# Tuning an antibody Fv against a DUF5655 protein

The starting design was an antibody Fv set against the strands and adjoining loops of a DUF5655 domain-containing protein from Methanomassiliicoccales.

Target sequence: MITAKDLFAGDELAGRTFRALMDKVRSIYPDTDFEVVRELVVFSTIDRPFLWVWAPARGNTTYGDCPLVISFGLCYKVPPCRYTRIVQSSDDRWIYHIGIPGPDGICDTLLTMISKAYEDKSEDCD

Starting Fv: VH: QVQLQQSGAELMKPGASVKISCKSTGYIYNDQLFEWIKQRPGHGLEWIGEILFFDGKTNYNEKFKGKATFTADTSSNTAYMQLSSLTFEDSAVYYCARAERYPPPLPLDYWGQGTSVTVSS VL: DIVMTQSPSSLSASLGGRVTITCKASQDIKGYLGWYQHRPGKGPRLLIHYGSTLQPGIPSRFSGGGSGRDYSFNISNLEPEDIATYYCLQLYGLNTFGGGTKLEIK

Folding the sequences together gives this model.
């Protein structure tokens, strides 16, 4: 079993960015747990996963030099911003992939989107 | 929208090697995987492995280590699978498929048409 | 290492009817499961991802459910184009297909 420490070993910026993200998410949602699955950090509530964190492949132009990418699903589509890829996963659900440039890149707008992903009761949107 | 175009059918002799291509017609994002699947006549689908297109990282089903080798050519949007030391058991239809690396997973959301490999003496 | 046991291996049903196919995983796969349709002469097609989410454009007469180790797939109001072999695929570990279910319509 690979730990989050093992996953980001040798990339100090990724490690600091992940720690900042984890601290902010847990300060809002203290019941959040996480595990590593297929080189992917999965944040879950008691009921289900809501936030995925990973390191982008080298040579990735979509996310620039961002050390981490976060992924989550929303029931609505918003205009993309820098370092964002949006993929429609069903008729009414969209997956966001957003590059995080460093510990300071975890802004209130991003946290609001994560909160919406956390509060979603199911994959199906109403 | 996205299409995966595989190379044509191959008739091969035992002991030979064959290389199957899988070309994407659309843009390939850095976080996309190409998956390879085998289906022998009268059998189900069997996962061979995957390649992360742009960094070349691979994962193989243990059963196919030493049999299958994956590569990718980023300039032509083409993934390849080579099968070595062909036997009659390698006679099958081989599929490539695209997957999103990261979730919520959209695994194998687009498939190629298949490539038939027939190994006969 | 994750074994997917798919049942039944084949079934036959009437037009307009309903069928259920199941997959059981050898361990908890956290909903990381897709359902695929493989019609004769065509490449496989993803119908349902993440256990229960329909792909864009897939009719609602296809459905999926379950959690943990136990997953189910249903087709209601069967149509002639539903003649196919259906597979589950787990993606929690290295990918593993179920054995498949061949559907025939009388």

Numbering runs sequentially along each chain. Binder residues carry HC (heavy chain) or LC (light chain), and unprefixed residues belong to the target. All structures and binding outcomes here were computed, and none was measured.

CDR-H3 lay across the strands, with HC Y102 on W54, HC P103 on L40 and W52, and HC P104 on W52 and I95. Salt bridges joined HC D31 and HC E100 to R85, HC E50 to R38, HC R101 to E39, and LC K30 to E35. Each step was compared with the parent sequence, meaning the best design up to that point.

## Step 1: HC Y29E and HC L106T

With HC Y29E and HC L106T, predicted binding was essentially unchanged. In CDR-H1, the glutamate kept the tyrosine's contact with R85 and added a salt bridge. In CDR-H3, the smaller threonine lost the leucine's contact with S89. A gain may have offset a loss, or neither mattered much. The starting design remained the parent sequence.

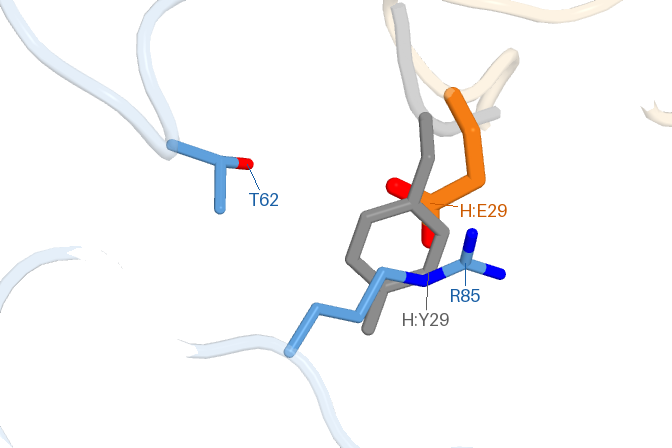
HC Y29E near target T62 and R85, with the old side chain gray, the new one orange and target residues blue. Each close-up shows one of several predicted models, with close polar atoms joined by dashes; the text counts only contacts that most of the models share.

## Step 2: HC P103S and HC L106I

The CDR-H3 substitutions HC P103S and HC L106I were predicted to boost binding. Serine only grazed L40 and W52, where proline had rested, while isoleucine kept S89 and also reached I95. Backbone hydrogen bonds appeared from HC Y102 to W54 and from LC G93 to R38, and LC Y92 hydrogen-bonded to E35. Removing a rigid proline may have let the loop settle, though the branched isoleucine could also have helped. Both were carried forward.

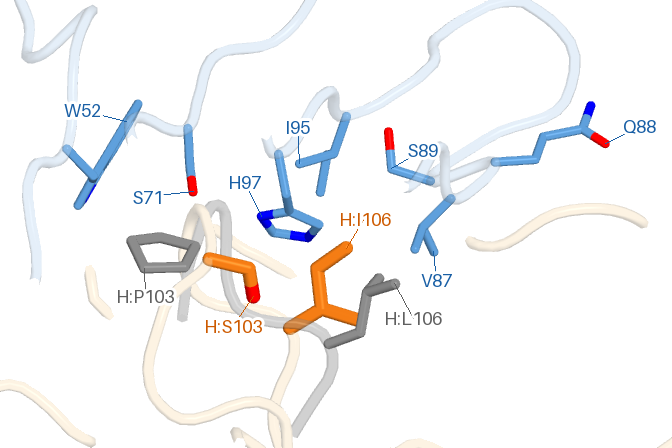
HC P103S and HC L106I with target residues including W52, S89 and I95.

## Step 3: HC Y102G and HC I106R

Predicted affinity rose with HC Y102G and HC I106R. Glycine gave up the tyrosine's packing against L40 and W54 but kept a backbone hydrogen bond to S71. Arginine left S89 and I95 to lie against R38, an awkward meeting of like charges, and HC D31 lost its salt bridge to R85.

These changes hardly explain the gain. Perhaps a more flexible CDR-H3 let CDR-H1 seat better, since HC Y27 now hydrogen-bonded to R85 and HC Y29 both stacked against and hydrogen-bonded to Y63. The pair entered the parent sequence.

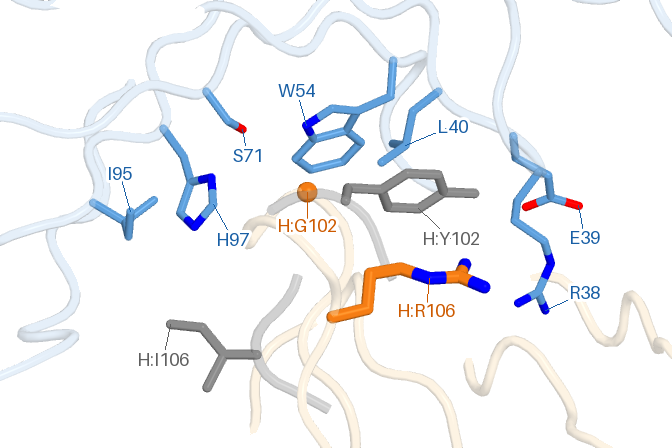
HC Y102G and HC I106R with target residues including R38, L40, W54 and S71.

## Step 4: HC N30E and HC E100Q

Combining HC N30E with HC E100Q was predicted to diminish binding sharply. In CDR-H1, glutamate kept the asparagine's contact with N60 and hydrogen-bonded to T61 and T62. The neutral glutamine in CDR-H3, however, gave up the salt bridge to R85. The pose shifted, separating HC Y29 from Y63 and HC D31 from P56. Lost charge pairing was a plausible cause, although the longer side chain at HC position 30 might also have displaced its loop. Neither was kept.

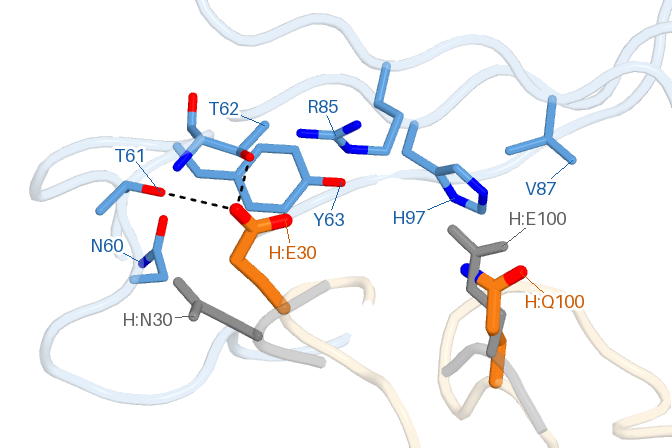
HC N30E and HC E100Q with target residues including N60, T61, T62 and R85.

## Step 5: HC D55L and LC Y92R

The predicted effect of HC D55L with LC Y92R was strongly negative. Leucine in CDR-H2 touched A57 just as aspartate had. In CDR-L3, tyrosine had hydrogen-bonded to E35 and covered both E35 and V37, whereas arginine offered only a salt bridge to E35. HC N30 also lost its bond to the T61 backbone, and HC D31 left A57. The new charge pair may have been a poor trade for aromatic packing, though the leucine could share the blame. The parent sequence stood.

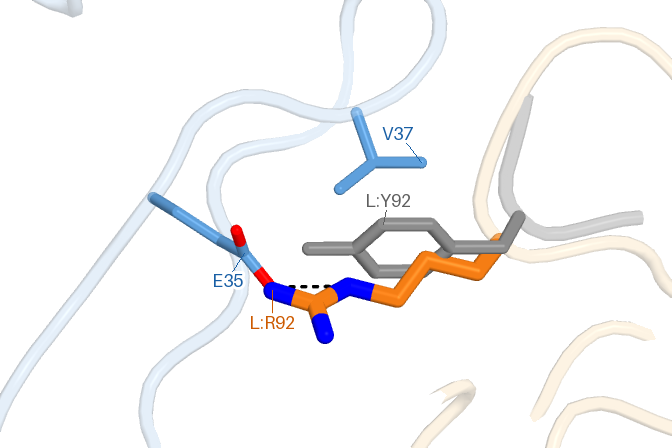
LC Y92R beside target E35 and V37.

## Step 6: HC D31I and LC G93E

The variant carrying HC D31I and LC G93E was predicted to bind far worse. It could not be placed reliably, leaving only the old contacts to reason from. The CDR-H1 aspartate had nestled against W54, P56 and A57, hydrogen-bonding to N60 and the A57 backbone, which an isoleucine side chain cannot do. The CDR-L3 glycine had bonded to R38 through its backbone, in a shape that may not have tolerated a side chain. Both substitutions were dropped.

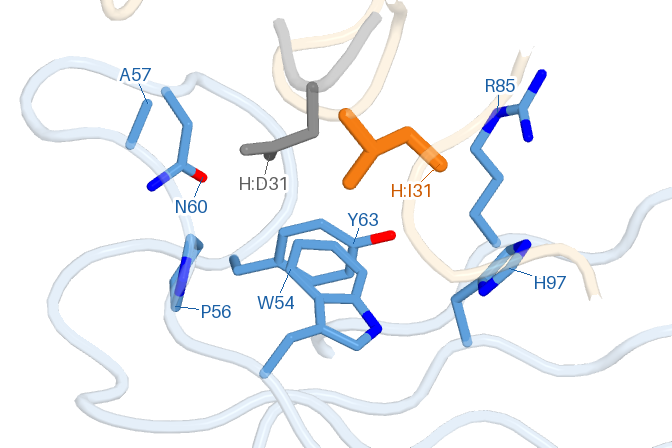
HC D31I with target residues including W54, P56, A57 and N60.

## Step 7: HC E50Q and LC K30W

Predicted affinity fell steeply with HC E50Q and LC K30W, and no dependable pose emerged. Each substitution removed a charge that had formed a salt bridge, HC E50 in CDR-H2 with R38 and LC K30 in CDR-L1 with E35. This suggested that at least one pairing mattered, unless the bulky tryptophan simply did not fit. The parent sequence was retained.

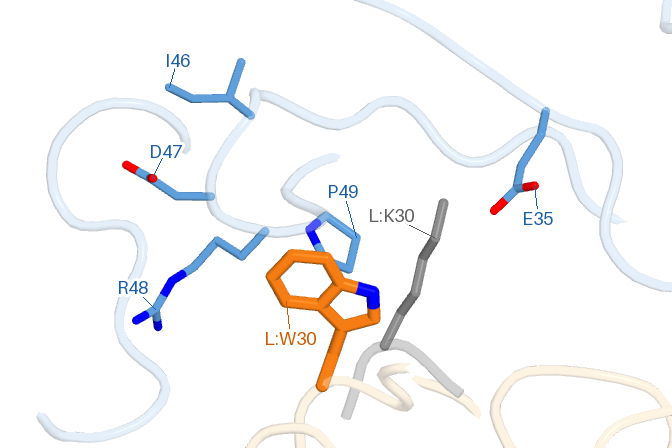
LC K30W near target E35 and the stretch from I46 to P49.

## Step 8: HC Y29F and HC N59W

After HC Y29F and HC N59W, predicted binding was reduced. Phenylalanine stayed against R85 but, lacking the hydroxyl, lost the hydrogen bond to Y63, along with the packing there. Tryptophan in CDR-H2 leaned on E39, which asparagine had only brushed. HC Y27 also lost R85, and HC D31 lost P56 and A57. The hydroxyl may have helped position CDR-H1 in this parent sequence, but the tryptophan's effect could not be separated out. Neither was adopted.

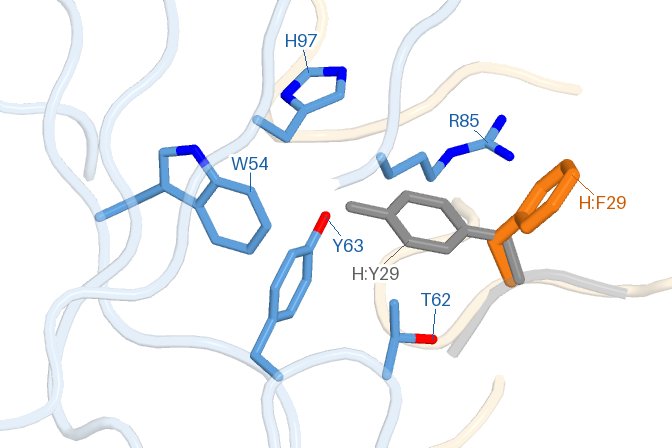
HC Y29F with target residues including Y63 and R85.

## Step 9: HC E100W and HC P104G

Together, HC E100W and HC P104G had a large negative predicted effect, and the model gave no trustworthy placement. Tryptophan removed the acid that had paired with R85, while glycine removed a rigid ring that had rested on W52. As in step 4, losing HC E100 accompanied a steep drop, again with a second substitution clouding the cause. The parent sequence stayed the same.

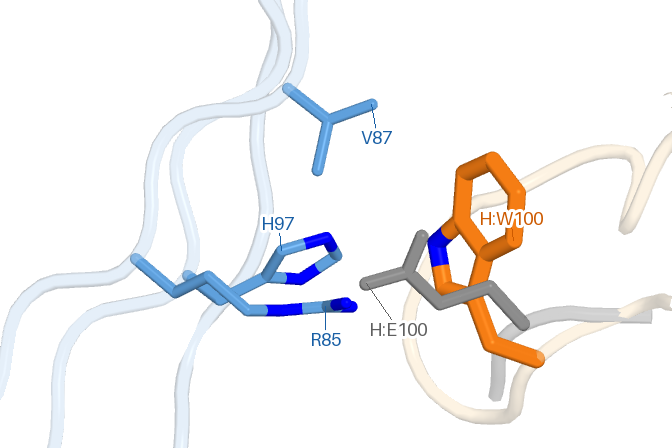
HC E100W near target R85, V87 and H97.

## Step 10: HC Y29F and HC R101A

Pairing HC Y29F with HC R101A was predicted to diminish binding greatly, leaving the pose uncertain. Besides removing the hydroxyl that bonded to Y63, it cut away a CDR-H3 arginine that had lain along W54 and hydrogen-bonded to the A55 backbone. Alanine is too short for either job. HC Y29F had accompanied a milder drop in step 8, hinting that the arginine mattered. Both were discarded.

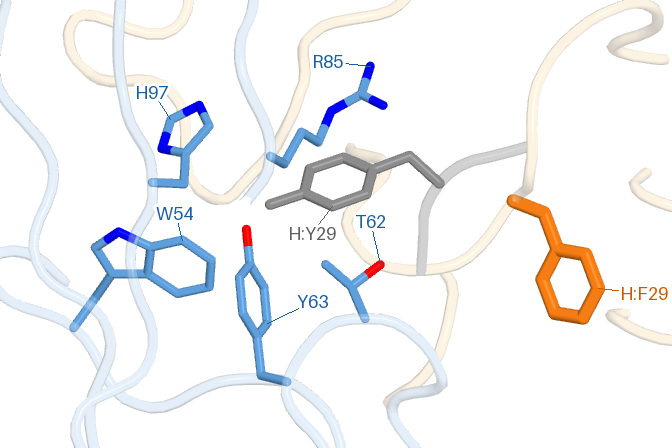
HC Y29F, with the variant laid onto the earlier design's pose, near target residues including Y63 and R85.

## Step 11: HC P107Y

On its own, HC P107Y improved predicted binding. Neither the proline nor the tyrosine made lasting contact with the target, so the benefit was probably indirect, through the shape of CDR-H3. HC E100 gained a hydrogen bond to H97, and HC R106 stopped pressing against the like-charged R38, although HC D31 lost its bond to N60. The tyrosine joined the parent sequence.

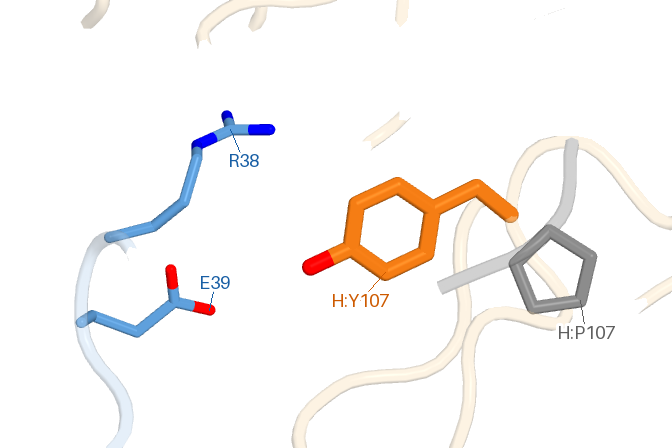
HC P107Y shown with target R38 and E39.

## Step 12: HC Q32L and HC F54A

HC Q32L plus HC F54A left predicted affinity about level. HC position 32, in CDR-H1, did not engage the target with either side chain. In CDR-H2, phenylalanine had covered the loop from A57 to N60, while alanine just skimmed A57. HC D31 regained N60 and HC R101 formed a salt bridge with E39, but HC E100 lost H97. The ring seemed dispensable despite its broad contact, perhaps because other residues compensated. The pair was not carried forward.

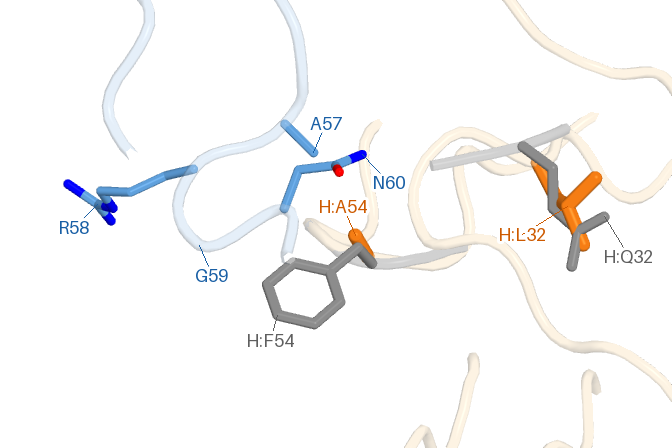
HC F54A and HC Q32L shown with target A57, R58, G59 and N60.

## Step 13: HC S103A and LC Y50H

With HC S103A and LC Y50H, the Fv was predicted to bind worse. Alanine sat against W52, where serine had made only light contact with W52, S71, I95 and H97. In CDR-L2, histidine lost the tyrosine's faint contact with P49 and W52. HC R106 moved back against R38, and HC F54 left G59. These small changes did not clearly explain the drop, and the parent sequence was kept.

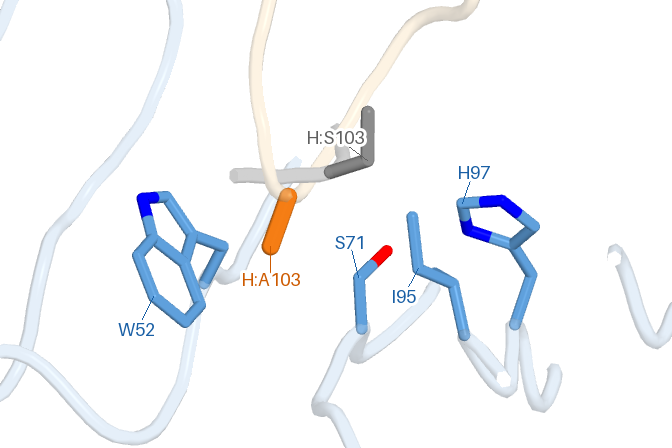
HC S103A among target W52, S71, I95 and H97.

## Step 14: HC L33Y and HC F54A

The predicted effect of HC L33Y with HC F54A was positive. In CDR-H1, leucine had scarcely reached E39, whereas the longer tyrosine lay against it and donated a hydrogen bond. Alanine again loosened contact with the A57–N60 loop, while HC D31 met N60, HC E100 leaned on H97 and HC R101 paired with E39. Since HC F54A had been part of a neutral pair in step 12, the tyrosine was the likelier contributor, though it was never tried alone. Both were kept.

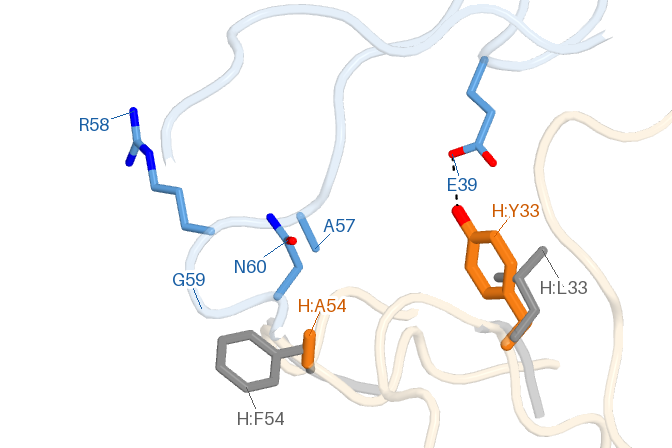
HC F54A and HC L33Y with target E39 and the loop from A57 to N60.

## The resulting design and what the target favors

The step 14 design was the best overall, with a confidently modelled interface and far better predicted binding than the start. It carried HC L33Y, F54A, Y102G, P103S, L106R and P107Y, with the light chain unchanged.

Final Fv: VH: QVQLQQSGAELMKPGASVKISCKSTGYIYNDQYFEWIKQRPGHGLEWIGEILFADGKTNYNEKFKGKATFTADTSSNTAYMQLSSLTFEDSAVYYCARAERGSPPRYLDYWGQGTSVTVSS VL: DIVMTQSPSSLSASLGGRVTITCKASQDIKGYLGWYQHRPGKGPRLLIHYGSTLQPGIPSRFSGGGSGRDYSFNISNLEPEDIATYYCLQLYGLNTFGGGTKLEIK

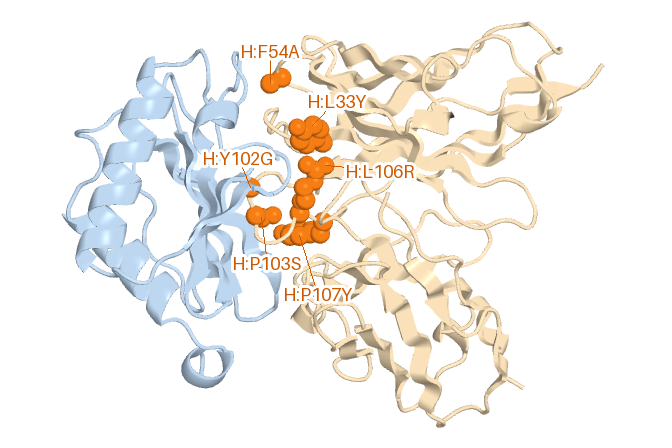
The whole final complex, with the target pale blue, the binder pale orange and side chains that differ from the start as orange spheres.

Most substitutions came in pairs, so individual roles remained inferences. The predictions favored complementary charges around the strands: acids at HC E100 for R85 and HC E50 for R38, and bases at LC K30 for E35 and HC R101 for E39. Tyrosines suited sites offering both a surface and a polar partner, as with HC Y29 at Y63 and HC Y33 at E39, while LC Y92 covered V37. Short polar side chains at HC N30 and HC D31 matched the exposed backbone from A57 to T61, and LC G93 offered its own backbone to R38.

In CDR-H3, the favored combination was small residues at HC positions 102 and 103, proline at 104 against W52 and I95, and tyrosine at 107, which also reached I95 in the final model. A large ring at HC position 54 appeared unnecessary. The predictions argued against neutralizing the charged anchors, making HC D31 hydrophobic, or trading a well-packed tyrosine such as LC Y92 for a lone salt bridge.